# Editing a minibinder against the SseB protein N-terminal domain-containing protein

The target is the SseB protein N-terminal domain-containing protein from Methanobrevibacter.

Target sequence: MEINIEELKKVTLYCPTYKVDDDMNFIAFGDENNFKIAVFTTEEKYEAGYEYLKLDQQEQEYSLYTTDMELFIELAVNDDGFSGLIVNLPEDNMIVDSEKLASLK

Starting binder sequence: NRLNFGGDGMAFRIRKILEGWIEELRELAREGREFGSITEEDEETVEELIEILLELLELEPLELFEVFMEQSREIREKMRDLEERIEERRQ

Here is the predicted structure of the unmutated complex.
Amino acid sequence: MEINIEELKKVTLYCPTYKVDDDMNFIAFGDENNFKIAVFTTEEKYEAGYEYLKLDQQEQEYSLYTTDMELFIELAVNDDGFSGLIVNLPEDNMIVDSEKLASLK
Amino acid sequence: NRLNFGGDGMAFRIRKILEGWIEELRELAREGREFGSITEEDEETVEELIEILLELLELEPLELFEVFMEQSREIREKMRDLEERIEERRQ
Repeated sequence: MEINIEELKKVTLYCPTYKVDDDMNFIAFGDENNFKIAVFTTEEKYEAGYEYLKLDQQEQEYSLYTTDMELFIELAVNDDGFSGLIVNLPEDNMIVDSEKLASLK
Repeated sequence: NRLNFGGDGMAFRIRKILEGWIEELRELAREGREFGSITEEDEETVEELIEILLELLELEPLELFEVFMEQSREIREKMRDLEERIEERRQ
């Protein structure tokens, strides 16, 4: 396993978010039955991803939300559609699947 | 750009987490009663936690997200501590 998952539990995650009808949303890839959420491990990685995804060019307004791994661990345990995280697009493009996340519970 | 799908934002997903936690608490209490490993004090803690979770389920999306993110760690820690106490008594 190339990812040190215990170290990931401790990192601050930088997450692009937007709102629809006062409901918070992360950027997700896939569909409601198999989706991954885009997150970043540093502010520099977030800024690179923001440019890569062209978030300043979208009709949707995106905001930075910072959190830790706990939310995504709980999603992995409780939401069958959630399949993991895509970390640090585009540079690292590392996948942390939901089975690994759930193992951290 | 890449989209979240189906109009299911974080409120829906947080409610799934909360419902899962309620079921965990109910099962923990049921098993604890079956094996005699749960105390009256533990039962009160289970009931208090479930009441908190049910109240969170009633919140509107924006408030639900904010309150969940603010309180979820403490709630989960209490659940974990409770589970450890009950499991230790079974051993």

All structures and binding effects here are model predictions, so experiments might show something different.

## Trial 1

Is the binder variant K16G+R76Y+R80L predicted to improve or spoil binding?

Result: It spoils predicted binding badly. In the starting binder, K16 on helix 1 and R76 on helix 3 form salt bridges with target D79 and E74 respectively, while R80 has no lasting contact. The variant cannot be placed reliably. Losing these bridges and putting flexible glycine in a helix may both contribute.

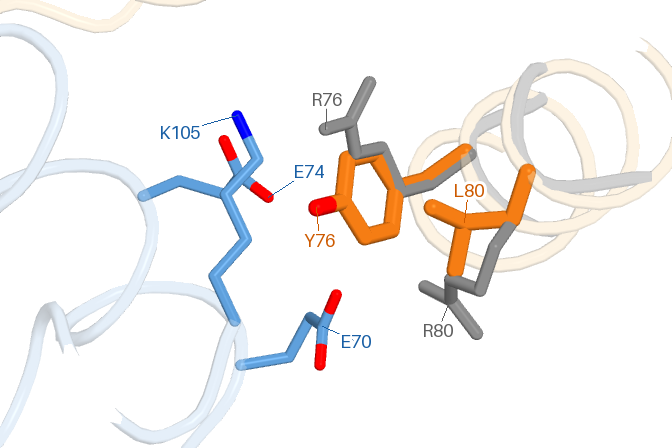
R76Y+R80L overlaid on the earlier pose near target E70, E74 and K105, with old side chains gray, new ones orange and target residues blue. Throughout, dashed lines are the polar contacts of just the one model drawn; the description keeps to bonds found in a majority of the models.

## Trial 2

How should D8F+R13H+R73P rank against the running best, still the starting design?

Result: Below it in predicted binding. The pose shifts, and F8 on the binder's strand lies against target A28, D31, E32 and F35. However, H13 on helix 1 trades a salt bridge with target D79 for a hydrogen bond, and P73 on helix 3 loses the bridge to target D68. These losses, and proline's tendency to disrupt helices, may outweigh the added packing.

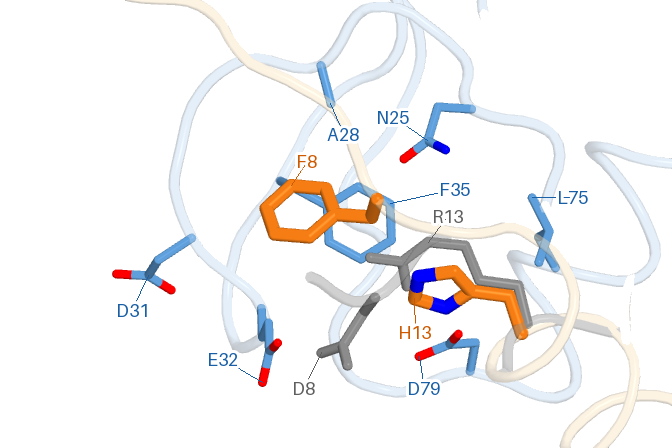
D8F+R13H near target N25, A28, D31, E32, F35, L75 and D79, with the old binder overlaid on the new pose.

## Trial 3

Does P61D+M69E+R73Y hurt or help predicted binding?

Result: It hurts greatly. Along binder helix 3, D61 puts a negative charge beside target D23. E69 hydrogen-bonds to target Y65 but gives up methionine's contact with target L71, and Y73 loses the salt bridge to target D68. Making this helix more negative probably suits the acidic surface poorly.

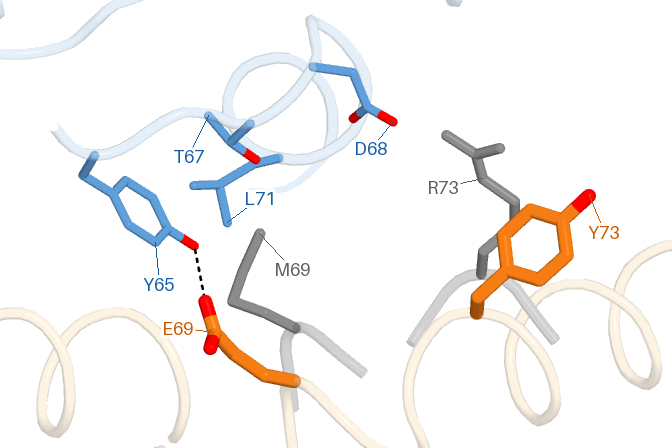
M69E+R73Y beside target Y65, T67, D68 and L71.

## Trial 4

Is D8Q+M10W+A11R tolerated without loss of predicted affinity?

Result: No, much of it is lost. At the start of binder helix 1, the M10 and A11 backbones hydrogen-bond to target D23, and M10 nestles among target M24, F26, L71 and L75. Binder D8 only grazes target N25. The variant has no dependable pose. Bulky replacements may crowd this close approach, though no single edit can be blamed.

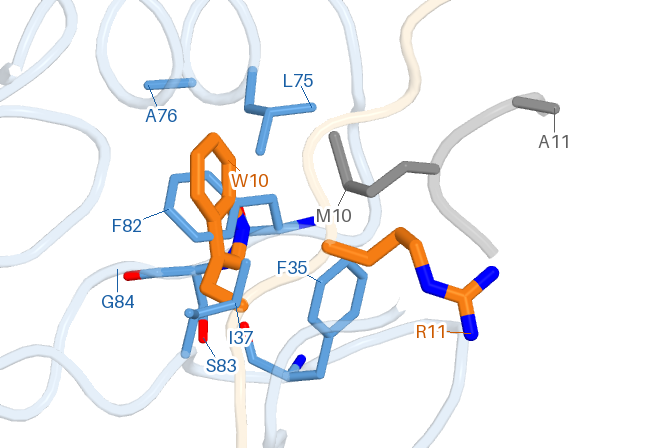
M10W+A11R overlaid on the earlier pose, near target F35, I37, L75 and F82.

## Trial 5

What effect does K16M+E24Q+F65H have on affinity?

Result: Predicted affinity falls sharply. The helix 1 edits remove salt bridges from binder K16 to target D79 and from binder E24 to target K105. On helix 3, H65 keeps phenylalanine's partners, target M24 and Y65, and adds a hydrogen bond to the latter. That seems too little to offset the lost bridges and a more polar ring.

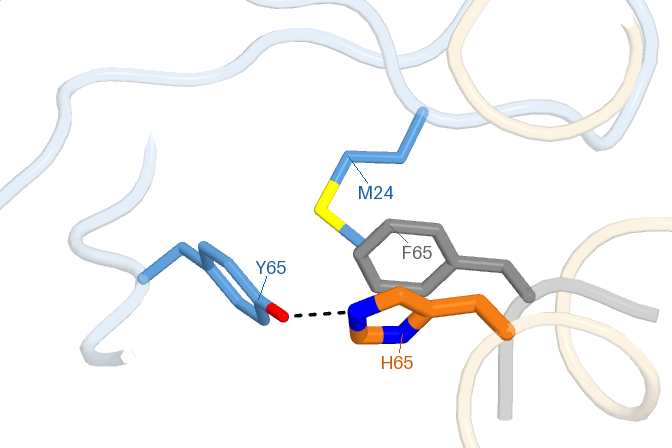
F65H beside target M24 and Y65.

## Trial 6

Does I17Q tend to improve or spoil modelled binding?

Result: It spoils it severely. I17, on binder helix 1, rests against target E74, L75 and N78, and with glutamine there no convincing pose emerges. Since the edit stands alone, it suggests that this spot needs nonpolar packing despite its partly polar surroundings.

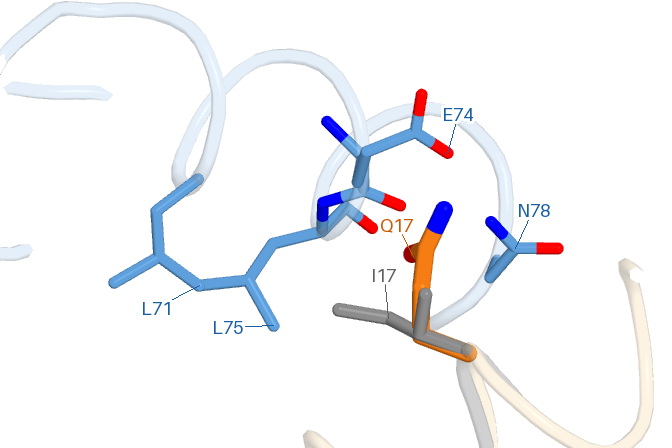
I17Q overlaid on the earlier pose, near target L71, E74, L75 and N78.

## Trial 7

Where does R13H rank against the running best?

Result: Below it in predicted binding. Histidine still touches target F35 and L75, but meets target D79 through packing and a hydrogen bond instead of a salt bridge. Arginine's dependable positive charge probably matters here, which could also account for the loss in trial 2.

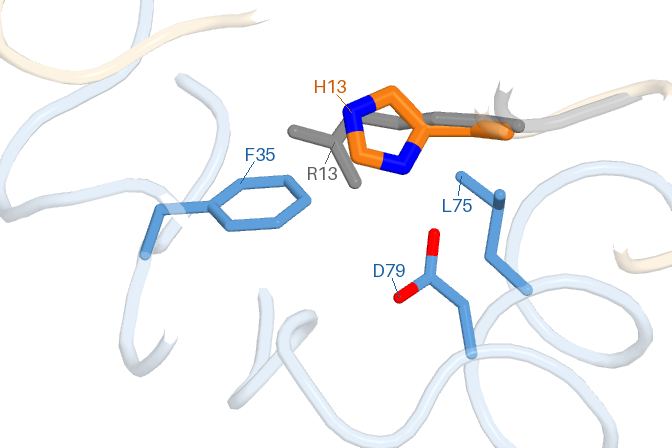
R13H beside target F35, L75 and D79.

## Trial 8

Is R2H expected to hurt or help binding?

Result: Neither, and the starting design remains the running best. In the binder's N-terminal loop, both arginine and histidine only brush target A28 and F29, so there is apparently little to gain or lose.

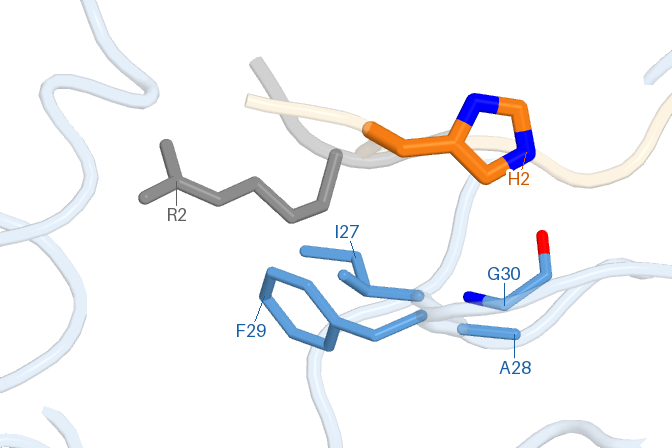
R2H near target I27, A28, F29 and G30.

## Trial 9

Can the binder take L3I+D8F+F12K without losing affinity?

Result: Yes, predicted affinity even improves, and this becomes the running best. In the loop, I3 exchanges a backbone hydrogen bond with target A28 for packing against target F29 and Y52. F8 spreads over target A28, G30, D31, E32 and F35, where an aromatic ring plausibly fits better than an acid. K12 on helix 1 adds a salt bridge to target E32, whereas F12 had no stable partner. The unedited binder F5 also moves onto target I27, L53 and L55. The credit belongs to the edits jointly.

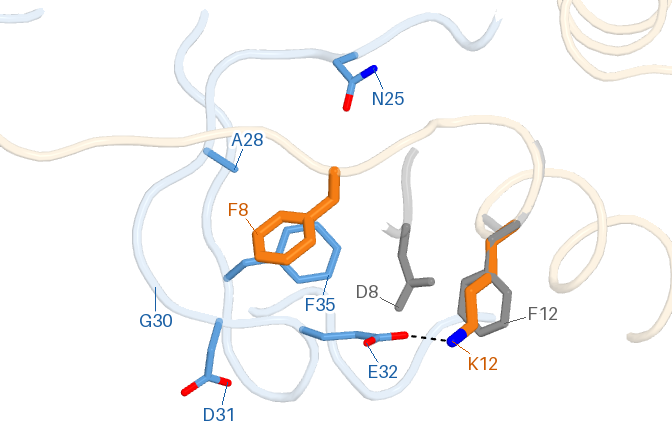
D8F+F12K near target N25, A28, G30, D31, E32 and F35, with the old binder overlaid on the new pose.

## Trial 10

Would G9Q tend to improve or spoil binding?

Result: It spoils predicted binding by a wide margin. Q9, where the binder's strand meets helix 1, keeps the backbone hydrogen bond to target N25 and now presses on target D23. Neighbouring binder M10 loses its backbone bond to that aspartate. Glycine's small size and flexibility probably let the backbones fit together.

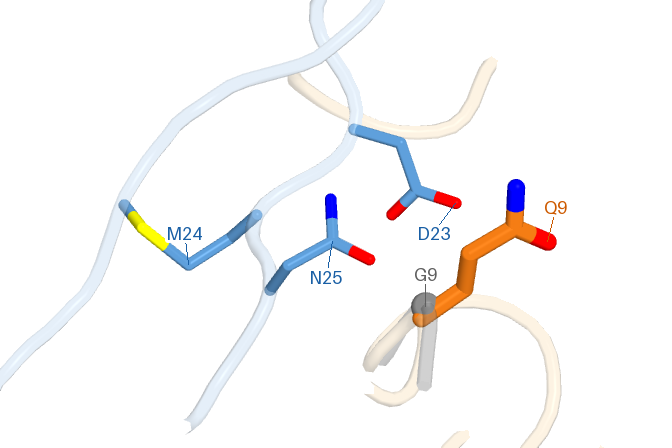
G9Q beside target D23, M24 and N25.

## Trial 11

How does R2I+F8D+K12F compare with the running best?

Result: It ranks lower in predicted binding. I2 picks up target I27, but restoring D8 replaces aromatic packing with a like charge near target E32, and restoring F12 removes the salt bridge to that residue. The pose shifts. Because I3 is retained, positions 8 and 12 together seem to matter to the gain in trial 9.

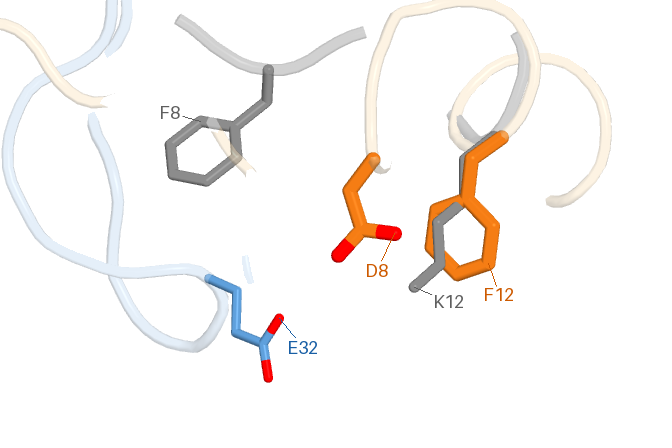
F8D+K12F near target E32, with the old binder overlaid on the new pose.

## Trial 12

Does F8T+L62Q+R76Y help or hurt computed binding?

Result: It hurts a great deal. T8 contacts target A28, F35 and I37 and bonds to the backbone of target F26, but no longer covers target G30, D31 and E32. On helix 3, Q62 loses leucine's hold on target D22, and Y76 swaps the salt bridge with target E74 for contact with target V77. Any of these losses could contribute.

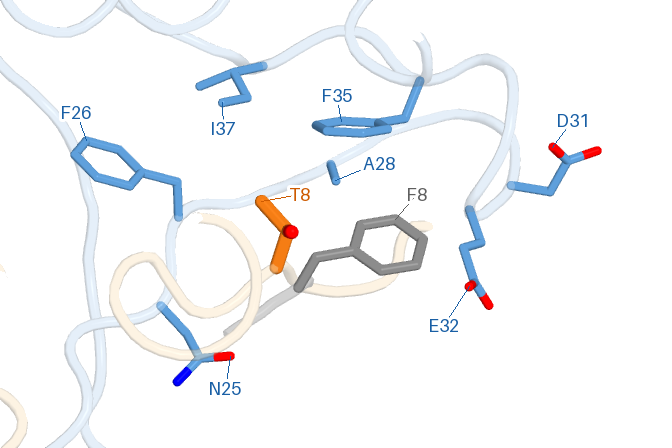
F8T among target N25, F26, A28, D31, E32, F35 and I37.

## Trial 13

Is I3V tolerated without loss of affinity?

Result: Yes, predicted affinity is about unchanged, though the running best keeps I3. The smaller valine leans on target L53 instead of target F29 and Y52. One hydrophobic contact appears to substitute for another in this loop.

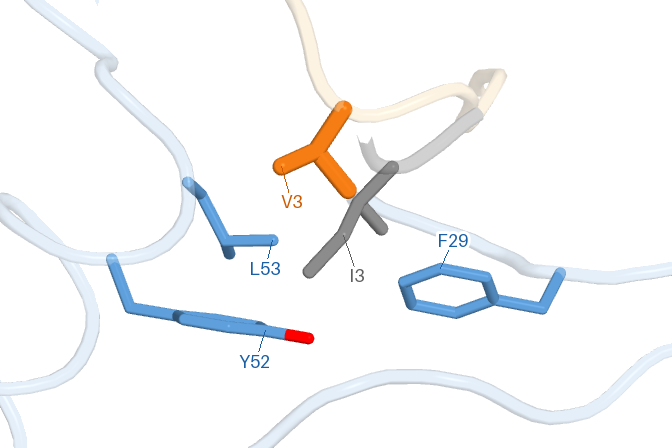
I3V near target F29, Y52 and L53.

## Trial 14

How does M69R affect affinity for the target?

Result: Predicted affinity increases, and the edit joins the running best. On binder helix 3, methionine lies against target Y65 and L71. Arginine keeps the L71 contact, reaches target E70 and forms a salt bridge with target D68. Its long stem and positive tip seem well matched to a leucine flanked by acids. Contacts elsewhere also rearrange: binder K12 gives up its bridge to target E32 and gains a backbone hydrogen bond to target D23.

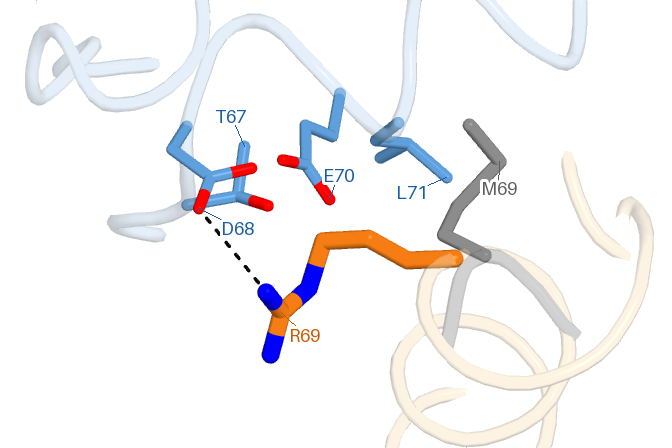
M69R near target T67, D68, E70 and L71, with the old binder overlaid on the new pose.

## Trial 15

Is N4D+F5L+R69M predicted to improve or spoil binding?

Result: It spoils predicted binding. In the binder's loop, D4 loses a marginal contact with target F29, while L5 keeps target F29, L53 and Q58 but misses target I27 and L55. M69 retains target L71 without the bridge to target D68. Undoing trial 14 probably explains some of the drop, and reduced loop packing may add to it.

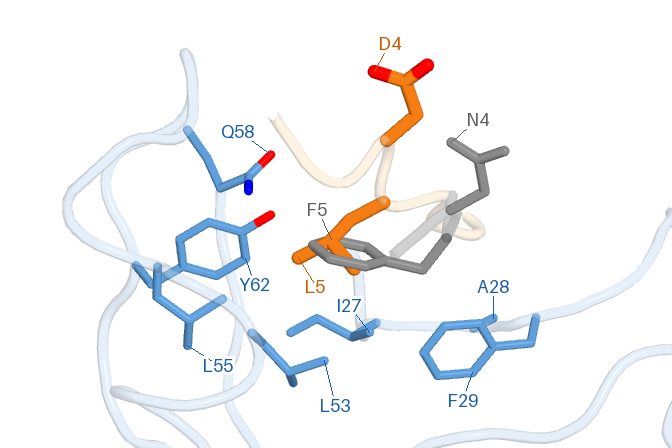
N4D+F5L near target I27, F29, L53, L55 and Q58.

## Trial 16

Where should F68H be placed relative to the running best?

Result: Far below it in predicted binding. F68 on binder helix 3 rests against target E74, whereas histidine only skims target L71. Binder K12, R13 and R15 lose hydrogen bonds to the target, although binder I17 and W21 gain contacts. The contacts alone do not explain so large a drop, but phenylalanine may help seat the helices.

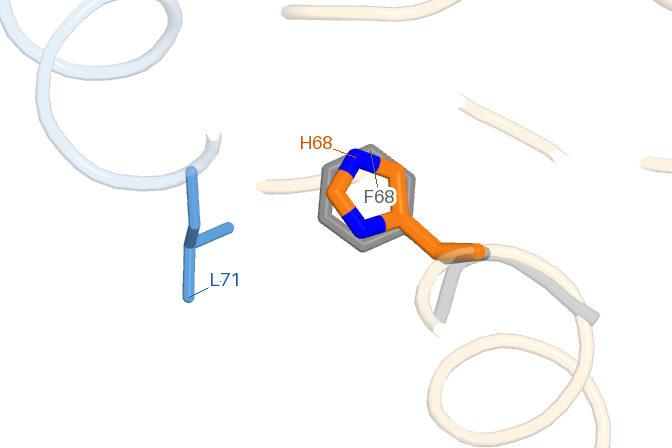
F68H near target L71, with the old binder overlaid on the new pose.

## Trial 17

Does F5L+F8D+S72F hurt or help modelled binding?

Result: It hurts severely. The pose shifts, and L5 leaves the patch around target F29 and L53 for target F35. D8 forfeits the ring's broad packing and scarcely reaches target N25. On helix 3, F72 cannot make serine's hydrogen bond to target E74. The damage is probably shared among these sites.

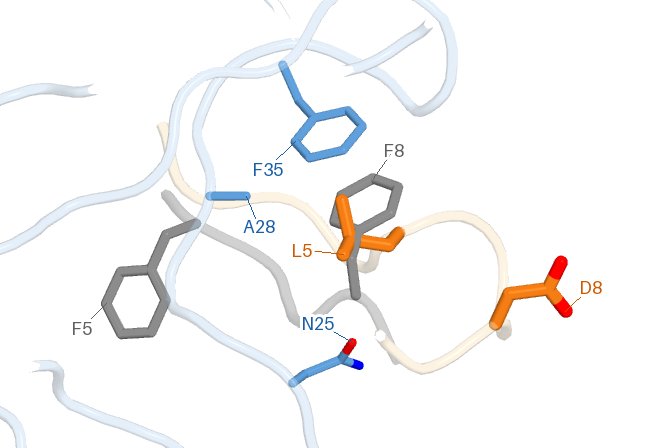
F5L+F8D near target N25, A28 and F35, with the old binder overlaid on the new pose.

## Trial 18

Is predicted affinity preserved with M10L+F68L+R69L?

Result: No, it drops steeply. L10 keeps its backbone hydrogen bonds and its contact with target F26, but trades target L75 for L71. L68 still touches target E74 and adds target N78. L69 stays against target E70 and L71 yet loses the salt bridge to target D68. That is the clearest chemical loss, though the altered shapes at binder positions 10 and 68 may matter too.

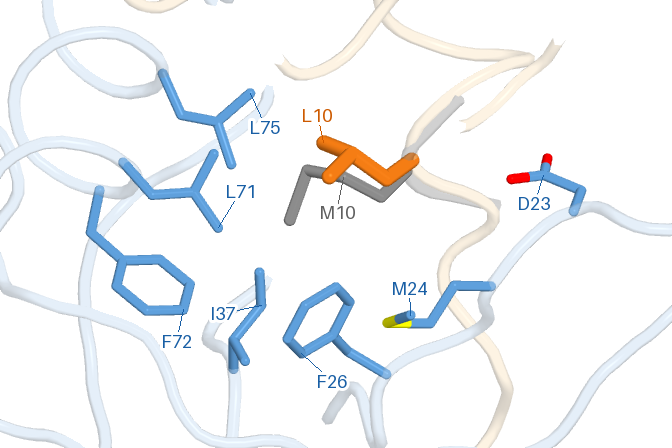
M10L among target D23, M24, F26, I37, L71, F72 and L75.

## The final design and what the target wants

The overall best is the design from trial 14, carrying L3I+D8F+F12K+M69R. Its predicted binding is far better than the starting design's, and its interface is modelled with confidence.

Final binder sequence: NRINFGGFGMAKRIRKILEGWIEELRELAREGREFGSITEEDEETVEELIEILLELLELEPLELFEVFREQSREIREKMRDLEERIEERRQ

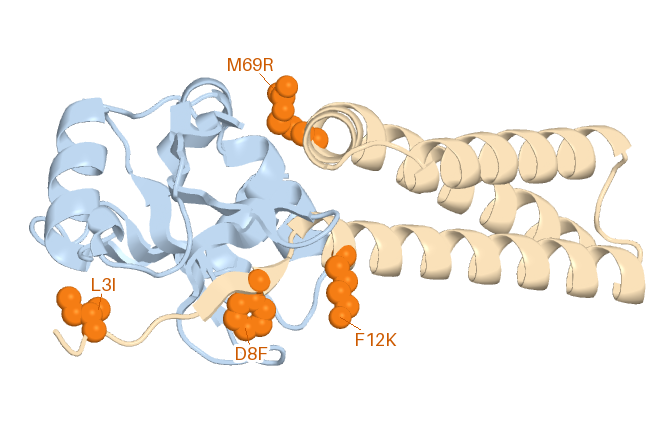
The whole final complex, with the target pale blue, the binder pale orange and side chains that differ from the start shown as orange spheres.

In the binder's N-terminal loop and strand, the predictions favor hydrophobic side chains: isoleucine or valine at 3, phenylalanine at 5 against target I27, F29, L53 and L55, and phenylalanine at 8 against target A28 and F35. Glycine at 9 appears to preserve the backbone hydrogen bonding at the start of helix 1.

On helix 1, they favor I17 for nonpolar packing and R13 opposite target D79. On helix 3, they favor F68 against target E74 and R69 between target D68 and L71. Single edits support each of these. Binder M10, K12, L62, F65, S72, R73 and R76 also line the interface, but like F5 and F8 they are tested only in combinations.

The predictions argue against acids near target D23, D68 or E32, added bulk at binder positions 9 to 11, polar replacements for binder I17 or F68, and removing the arginines that pair with the target's acidic surface.